How can a helical protein hold on to a surface built mostly of loops? On this target, a blue (type 1) copper domain-containing protein, the site mixes phenylalanines and prolines with polar and charged side chains. An 81-residue minibinder must cover the oily parts without leaving the polar ones buried and unpaired.

Target sequence: MVTTSAYAADEHIVEITGFKFVPATITVKAGDTITWLNKDIAPHTATADDSSFDTGLLKQNESGSITVTENQTIAYFCKFHPSMKASLTVK

Starting binder: MSKLEKLKIKLIKQNLEYYEILEEAAKQSKNPKDKIVEYFKQDALDFAENLMEEVTDEKSLKKYEEGAELIFEYYLKEILS

A model of the two together, with the target as the first chain:
């Protein structure tokens, strides 16, 4: 009986580098995880406009993850640098 | 000058004061902190440009104000540690 591979969700990596989310837009499925990895020296967050998620502070080489559950599009930004914007779509 | 424009200018001046405080703290630090101060100087210039180009209401201005405070507190802690 297969238990881990049958229930494994996809993992999506968004890098934070050069004061940008890369990629800036992604499409994922409910149940997937999204992991932000901060490659900048500067501190960053990935914080949803609607407050549904916040990685909190990520120092250089730190990462934070969420699991998405609902079919929707969520815009998010960095609390330290509000001009840093991105979005994710959950199908 | 509109109220929003006055508030933007006030916030830009406040952020420059943050830079001056960080610069002074770095001069008194036992450890070299020059990279942090230079990084914040460039960030402060970008902050002013982005604020003037992107902010169209006081709600968005509040996000920038909060961001500047978070950045200042983070780097001050790093310099003083």
């Amino acid at each position: 009986m297969v238990t881990t591979s049958a229930y494994a969700a996809d993992e999506h990596i968004v890098e934070i580098t050069g004061f940008k989310f890369v990629p800036a837009t992604i499409t994922v499925k409910a149940g997937d995880t999204i992991t932000w990895l901060n490659k900048d020296i500067a501190p960053h967050t990935a914080t949803a406009d609607d407050s549904s998620f916040d990685t909190g502070l990520l120092k250089q080489n730190e990462s934070g993850s969420i699991t998405v559950t609902e079919n929707q599009t969520i815009a998010y930004f960095c609390k330290f640098h509000p001009s840093m914007k991105a979005s994710l779509t959950v199908k | 000058m509109s109220k929003l424009e006055k508030l933007k200018i006030k916030l830009i001046k406040q952020n420059l004061e943050y830079y001056e405080i960080l610069e002074e703290a770095a001069k008194q630090s036992k450890n070299p902190k020059d990279k942090i101060v230079e990084y914040f100087k460039q960030d402060a210039l970008d902050f002013a440009e982005n604020l003037m180009e992107e902010v169209t209401d006081e709600k968005s201005l509040k996000k920038y104000e909060e961001g500047a405070e978070l950045i200042f507190e983070y780097y001050l802690k790093e310099i003083l540690s």

The structures here are computed, and every verdict on binding is a prediction from a modelled interface, with nothing measured. All mutations are in the binder, where positions 35 to 54 lie on helix 2 and 63 to 78 on helix 3. Each candidate is made from, and compared with, the best design so far, called the reference.

Problem. Assume L70A/Y74W/E78Q is introduced. L70 rests on target K79 and F80, Y74 covers target P43, L57, K59 and F80, and E78 grazes target K59. Is binding predicted to drop?

Solution. Yes, sharply. A70 keeps only target F80, W74 keeps only target P43, and Q78 finds no steady partner. Reduced coverage is the likely cost: even the larger ring reaches less of the target.

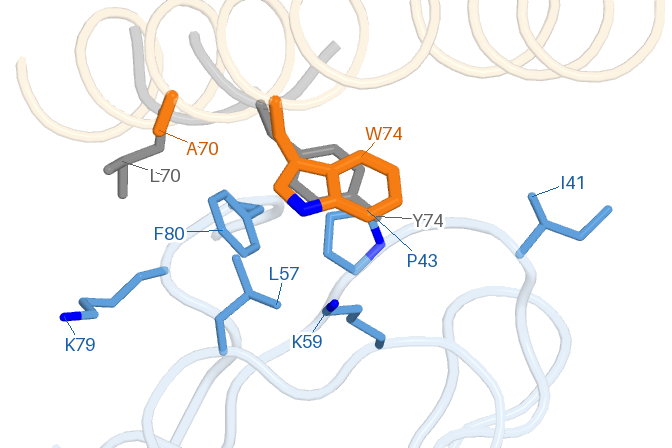
Y74W and L70A by target P43, L57, K59 and F80, with old side chains gray, new ones orange and target residues blue. These views use one predicted model apiece and draw its polar contacts as dashes; the description keeps to bonds found in a majority of the models.

Problem. G67 skims target K79 and F80, I71 leans on target F80, and Y75 on target P43. Is G67M/I71L/Y75S harmful or helpful to the complex?

Solution. Very harmful, the model predicts. No reliable bound arrangement emerges, so contacts cannot explain the result, though serine may be too small to replace the tyrosine ring.

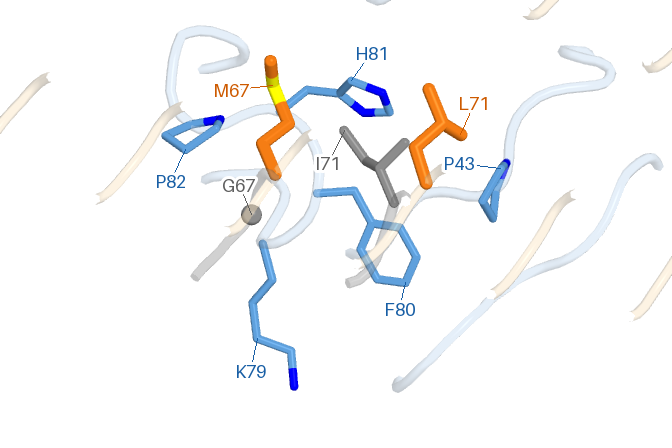
I71L and G67M near target P43, K79 and F80.

Problem. K63 lies against target F77 and P82, E65 has no steady partner, and I71 meets target F80. What is the effect of K63R/E65V/I71L on binding?

Solution. Positive, as predicted, and this becomes the reference. R63 keeps the lysine's contacts and adds a salt bridge to target D49, while L71 spreads across target P43, F80 and H81. V65 stays off the target. Arginine's reach and leucine's different branching may both help.

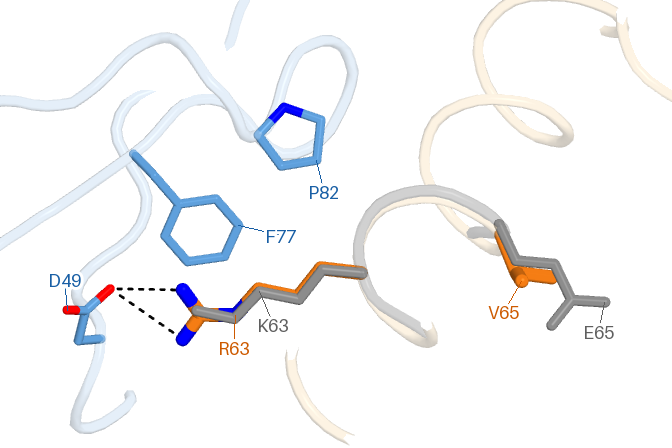
K63R and E65V, with target D49, F77 and P82.

Problem. Assume K35M/D43N/R63M is introduced. K35 touches target I41, D43 hydrogen-bonds to target H81, and R63 pairs with target D49. Is binding predicted to drop?

Solution. Yes. M35 still touches target I41, but the binder shifts: N43 bonds to the backbone of target F80, M63 settles on target S51 and F77, and binder N50 leaves target S83. Uncharged methionine cannot keep the salt bridge, a plausible part of the loss.

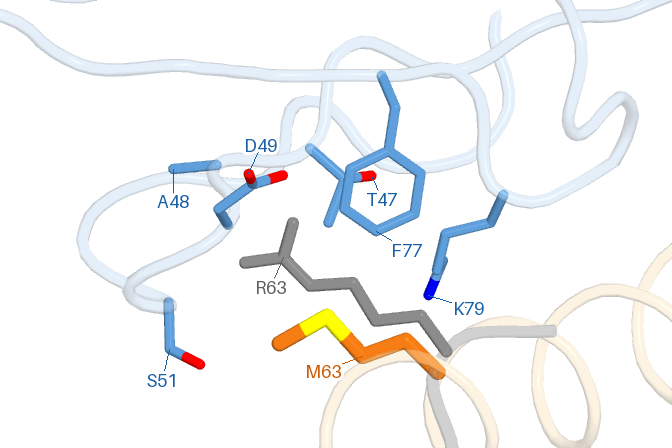
R63M near target D49, S51 and F77, with the old binder laid onto the new pose.

Problem. R63 pairs with target D49, L70 covers target K79 and F80, and L71 covers target P43, F80 and H81. Is R63I/L70A/L71F harmful or helpful?

Solution. Strongly harmful in the prediction, which cannot place the binder with confidence. Removing a charge pair while reshaping the packing around target F80 may be too much at once.

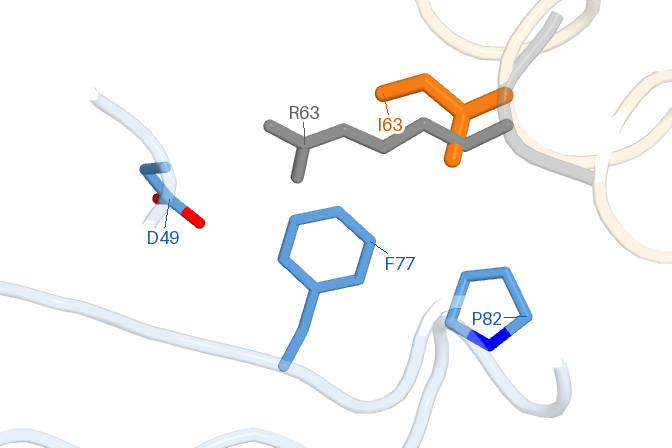
R63I beside target D49, F77 and P82.

Problem. What is the effect of R63L/L71P/Y74F, given that R63 pairs with target D49, L71 sits on target P43, F80 and H81, and Y74 on target P43, L57 and K59?

Solution. Predicted to be very negative, with no trustworthy docked structure. Proline lacks the backbone NH that a helix needs and may distort helix 3, and leucine cannot form a salt bridge.

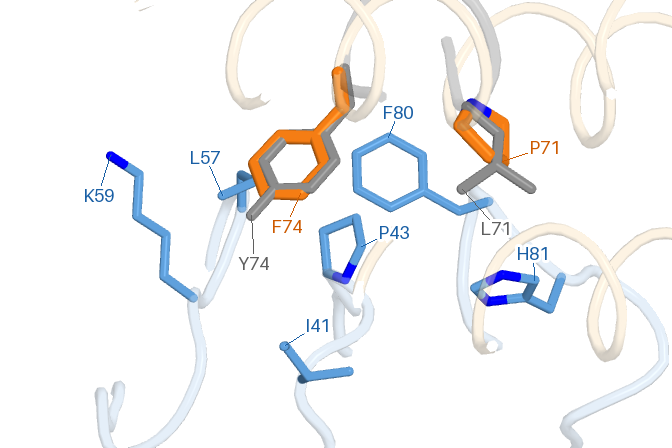
Y74F and L71P near target P43, L57, F80 and H81.

Problem. Assume D43R/R63E/Y64R is introduced. D43 bonds to target H81, R63 pairs with target D49, and Y64 rests on target P82. Is binding predicted to drop?

Solution. Yes, steeply. R43 lies on target F80 and H81, bonding to the former's backbone, and R64 keeps target P82, but E63 only brushes target S51 and F77. An acid probably suits the neighbourhood of target D49 poorly. Binder E54 gains a salt bridge to target K85, while N50 loses target S83.

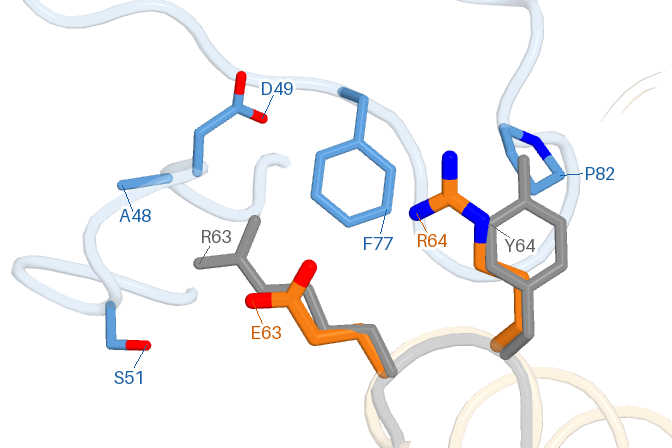
R63E and Y64R near target D49, F77 and P82, with the old binder laid onto the new pose.

Problem. I36 grazes target I41, Y39 touches target F19 and I41, and Y75 touches target P43. Is I36M/Y39W/Y75M harmful or helpful?

Solution. Predicted to be harmful. M36 still only grazes, and W39 covers target F19, A42 and P43, but M75 loses steady contact. Binder L70 and L71 also give up target K79 and H81, respectively. Looser packing along helix 3 may outweigh what the tryptophan adds.

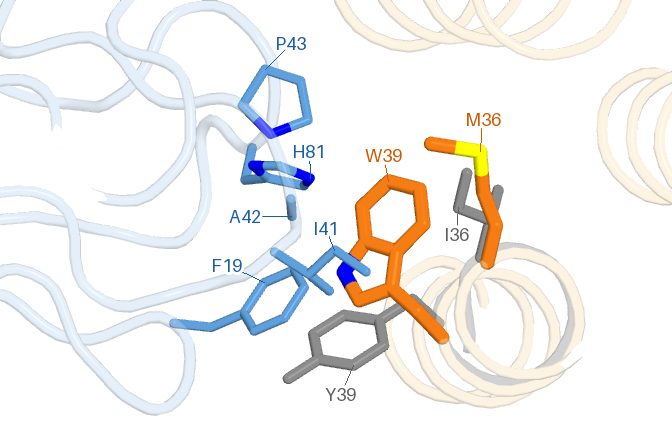
Y39W and I36M by target F19, I41, A42 and P43.

Problem. Y39 touches target F19 and I41, R63 pairs with target D49, and G67 skims target K79 and F80. What is the effect of Y39S/R63I/G67Q?

Solution. Negative, in the model. S39 keeps target I41 and bonds to the backbone of target A42. Q67 bonds to the backbone of target K79 and touches target F80 and P82. Yet I63 hardly reaches target P82, and the new bonds seem not to repay its lost salt bridge and packing.

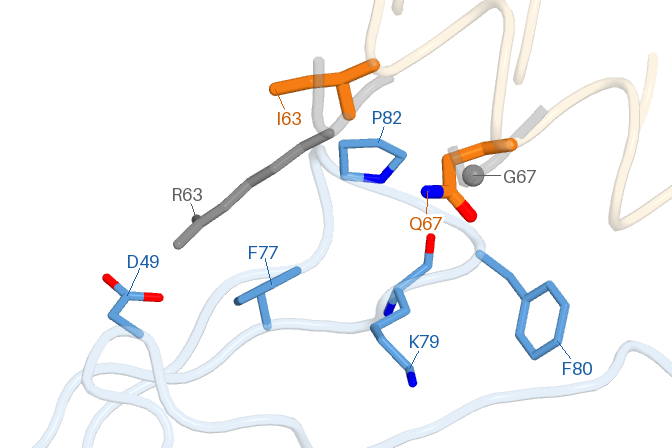
G67Q and R63I near target D49, K79, F80 and P82.

Problem. Assume D43M/E54Y/L71P is introduced. D43 bonds to target H81, E54 brushes target S83, and L71 covers target P43, F80 and H81. Is binding predicted to drop?

Solution. Yes, by a wide margin, and the binder's position becomes uncertain. A helix-disrupting proline is again a suspect, as is the loss of aspartate's hydrogen bond.

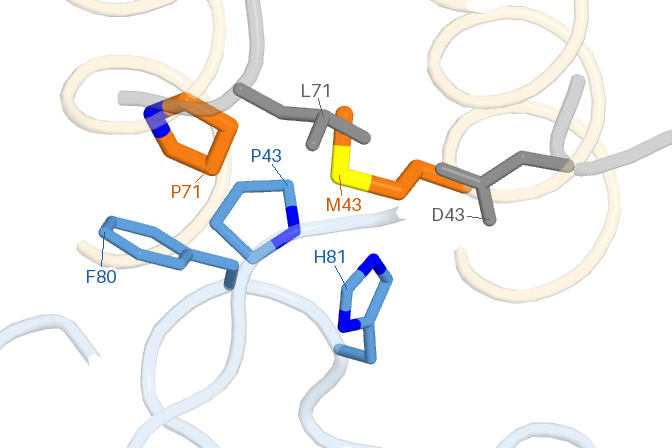
L71P and D43M by target P43, F80 and H81.

Problem. Is E54R/L71Q/Y74Q harmful or helpful? E54 brushes target S83, while L71 and Y74 together cover target P43, L57, K59, F80 and H81.

Solution. Predicted to be very harmful, with no dependable complex to inspect. Two glutamines may offer too little nonpolar surface for this patch, and R54 could be repelled by target K85.

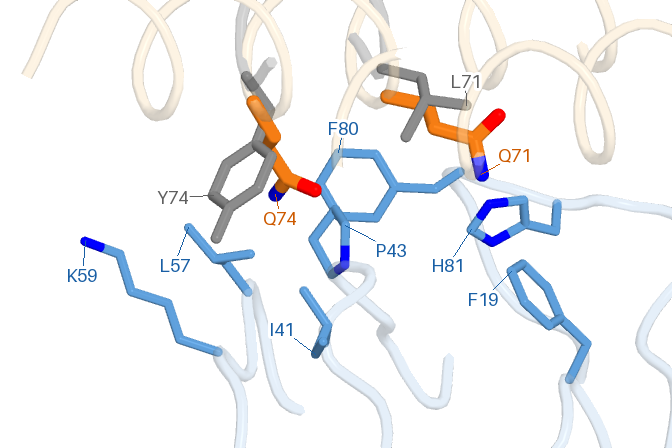
Y74Q and L71Q near target P43, L57 and F80, with the candidate laid onto the earlier design's pose.

Problem. N50 hydrogen-bonds to target S83, L70 rests on target K79 and F80, and L71 on target P43, F80 and H81. What is the effect of N50T/L70I/L71Q?

Solution. Strongly negative, by prediction. T50 trades its bond for contact with target P82, I70 keeps only target F80, and Q71 touches target F80 and bonds to target H81. Binder E78 also loses its salt bridge to target K59. The damage appears to be spread across both helices.

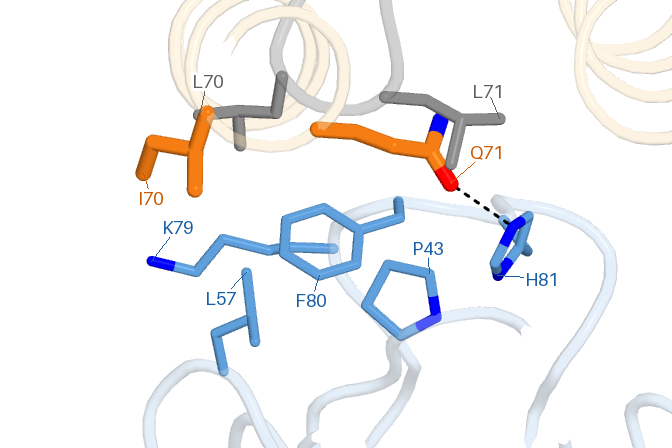
L71Q and L70I by target P43, K79, F80 and H81.

Problem. Assume N50A/L71M/Y74R is introduced. N50 bonds to target S83, L71 covers target P43, F80 and H81, and Y74 covers target P43, L57 and K59. Is binding predicted to drop?

Solution. Yes, greatly, and no convincing binding mode appears. Alanine cannot make the side-chain hydrogen bond, and arginine brings a like charge toward target K59. Either could contribute.

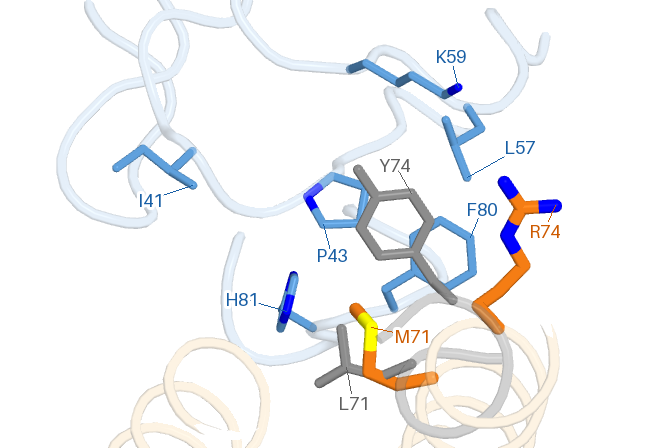
Y74R and L71M near target P43, L57, K59 and F80.

Problem. Y39 touches target F19 and I41, E54 brushes target S83, and L71 covers target P43, F80 and H81. Is Y39S/E54D/L71K harmful or helpful?

Solution. Predicted to be helpful, making this the new reference. S39 keeps target I41, D54 forms a salt bridge with target K85, and K71 lies on target F80 and H81, presumably using its hydrocarbon stem. Binder Y64 gains a bond to the backbone of target S83. These polar links may outweigh the lost packing and the approach of binder R63 to the like-charged target K85, though no mutation can be credited alone.

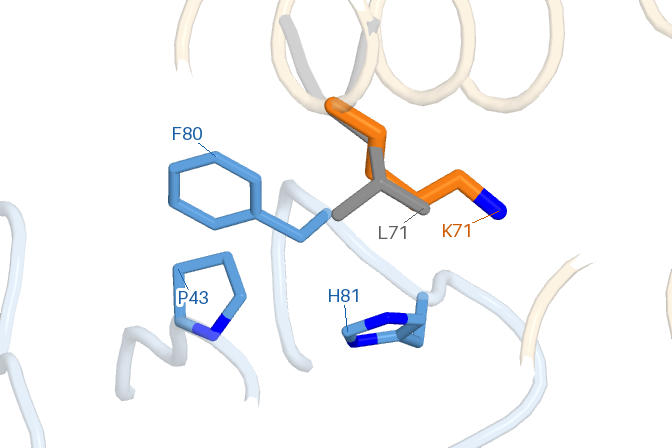
L71K beside target P43, F80 and H81.

Problem. D43 touches target F19 and bonds to target H81, G67 skims target K79 and F80, and K71 lies on target F80 and H81. What is the effect of D43E/G67L/K71F?

Solution. The predicted effect is negative. E43 keeps the aspartate's partners, L67 meets target F80, and F71 adds target P43. However, the salt bridges to target D49 and K85 both disappear. The added bulk may seat the binder differently, at the expense of its charge pairs.

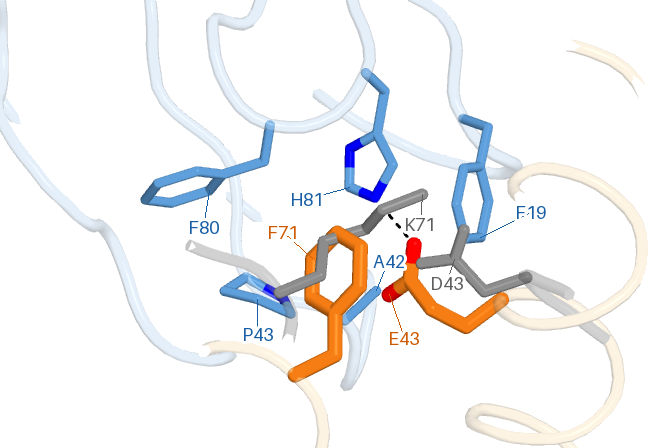
D43E and K71F near target F19, P43, F80 and H81.

Problem. Assume D43E/Y64F/E78Q is introduced. D43 bonds to target H81, Y64 rests on target P82 and bonds to the backbone of target S83, and E78 pairs with target K59. Is binding predicted to drop?

Solution. Yes. E43 touches only target F19, F64 keeps only target P82, and Q78 just grazes target K59. Binder D54 swaps its salt bridge for a hydrogen bond to target S83. Conservative substitutions thus remove several polar links, the likely cost.

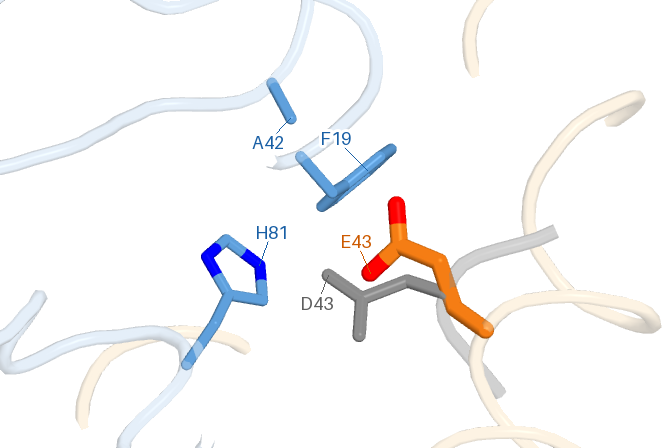
D43E by target F19, A42 and H81.

Problem. D54 pairs with target K85, L70 rests on target K79 and F80, and Y74 on target P43, L57 and K59. Is D54E/L70F/Y74F harmful or helpful?

Solution. Very harmful, the model predicts. Both phenylalanines keep their predecessors' partners, but E54 touches target S83 without the salt bridge, and binder Y64 loses its backbone bond. These losses may matter, though they do not clearly explain so large a fall.

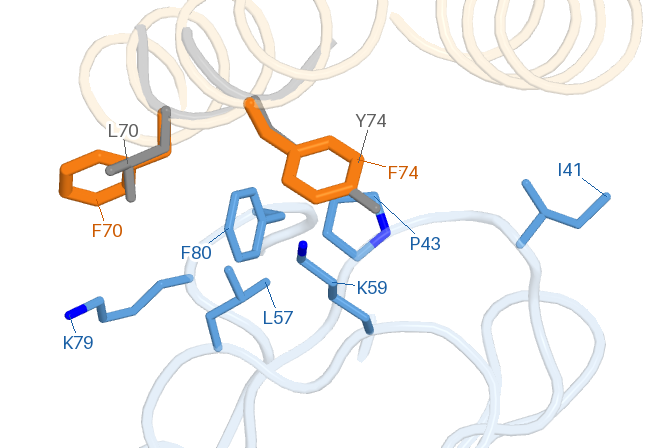
Y74F and L70F near target P43, L57, K79 and F80.

The best design overall carries Y39S/E54D/K63R/E65V/I71K relative to the start. It is predicted to bind far better than the starting binder, with a confidently modelled interface.

Final binder: MSKLEKLKIKLIKQNLEYYEILEEAAKQSKNPKDKIVESFKQDALDFAENLMEDVTDEKSLKRYVEGAELKFEYYLKEILS

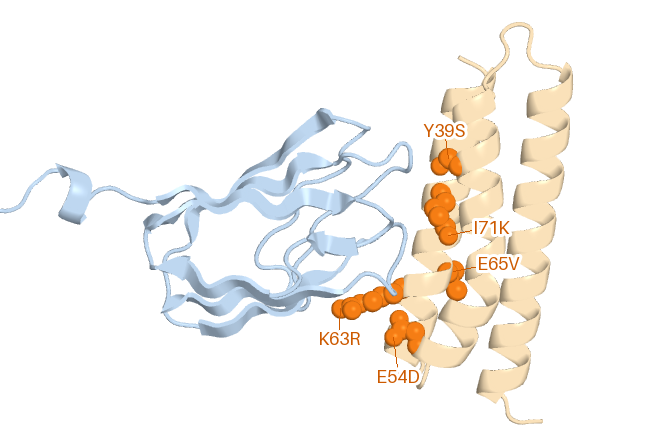
The whole final complex, with the target pale blue, the binder pale orange and side chains that differ from the start as orange spheres.

What does this target want? The predictions favor a packed centre ringed by polar partners, although mutations always came in groups, so each preference is an inference. In the centre, they favor binder L70 on target K79 and F80, lysine or leucine at 71 on target F80 and H81, and tyrosines at 74 and 75 around target P43. Around it, they favor binder R63, D54 and E78 paired with target D49, K85 and K59, respectively, along with hydrogen bonds from binder D43 to target H81 and from N50 and Y64 to target S83. Binder K35 and a small S39 suffice against target I41. The predictions disfavor proline in helix 3, a neutral or acidic residue at 63, replacing the ring at 74, and extra bulk that comes at the price of salt bridges.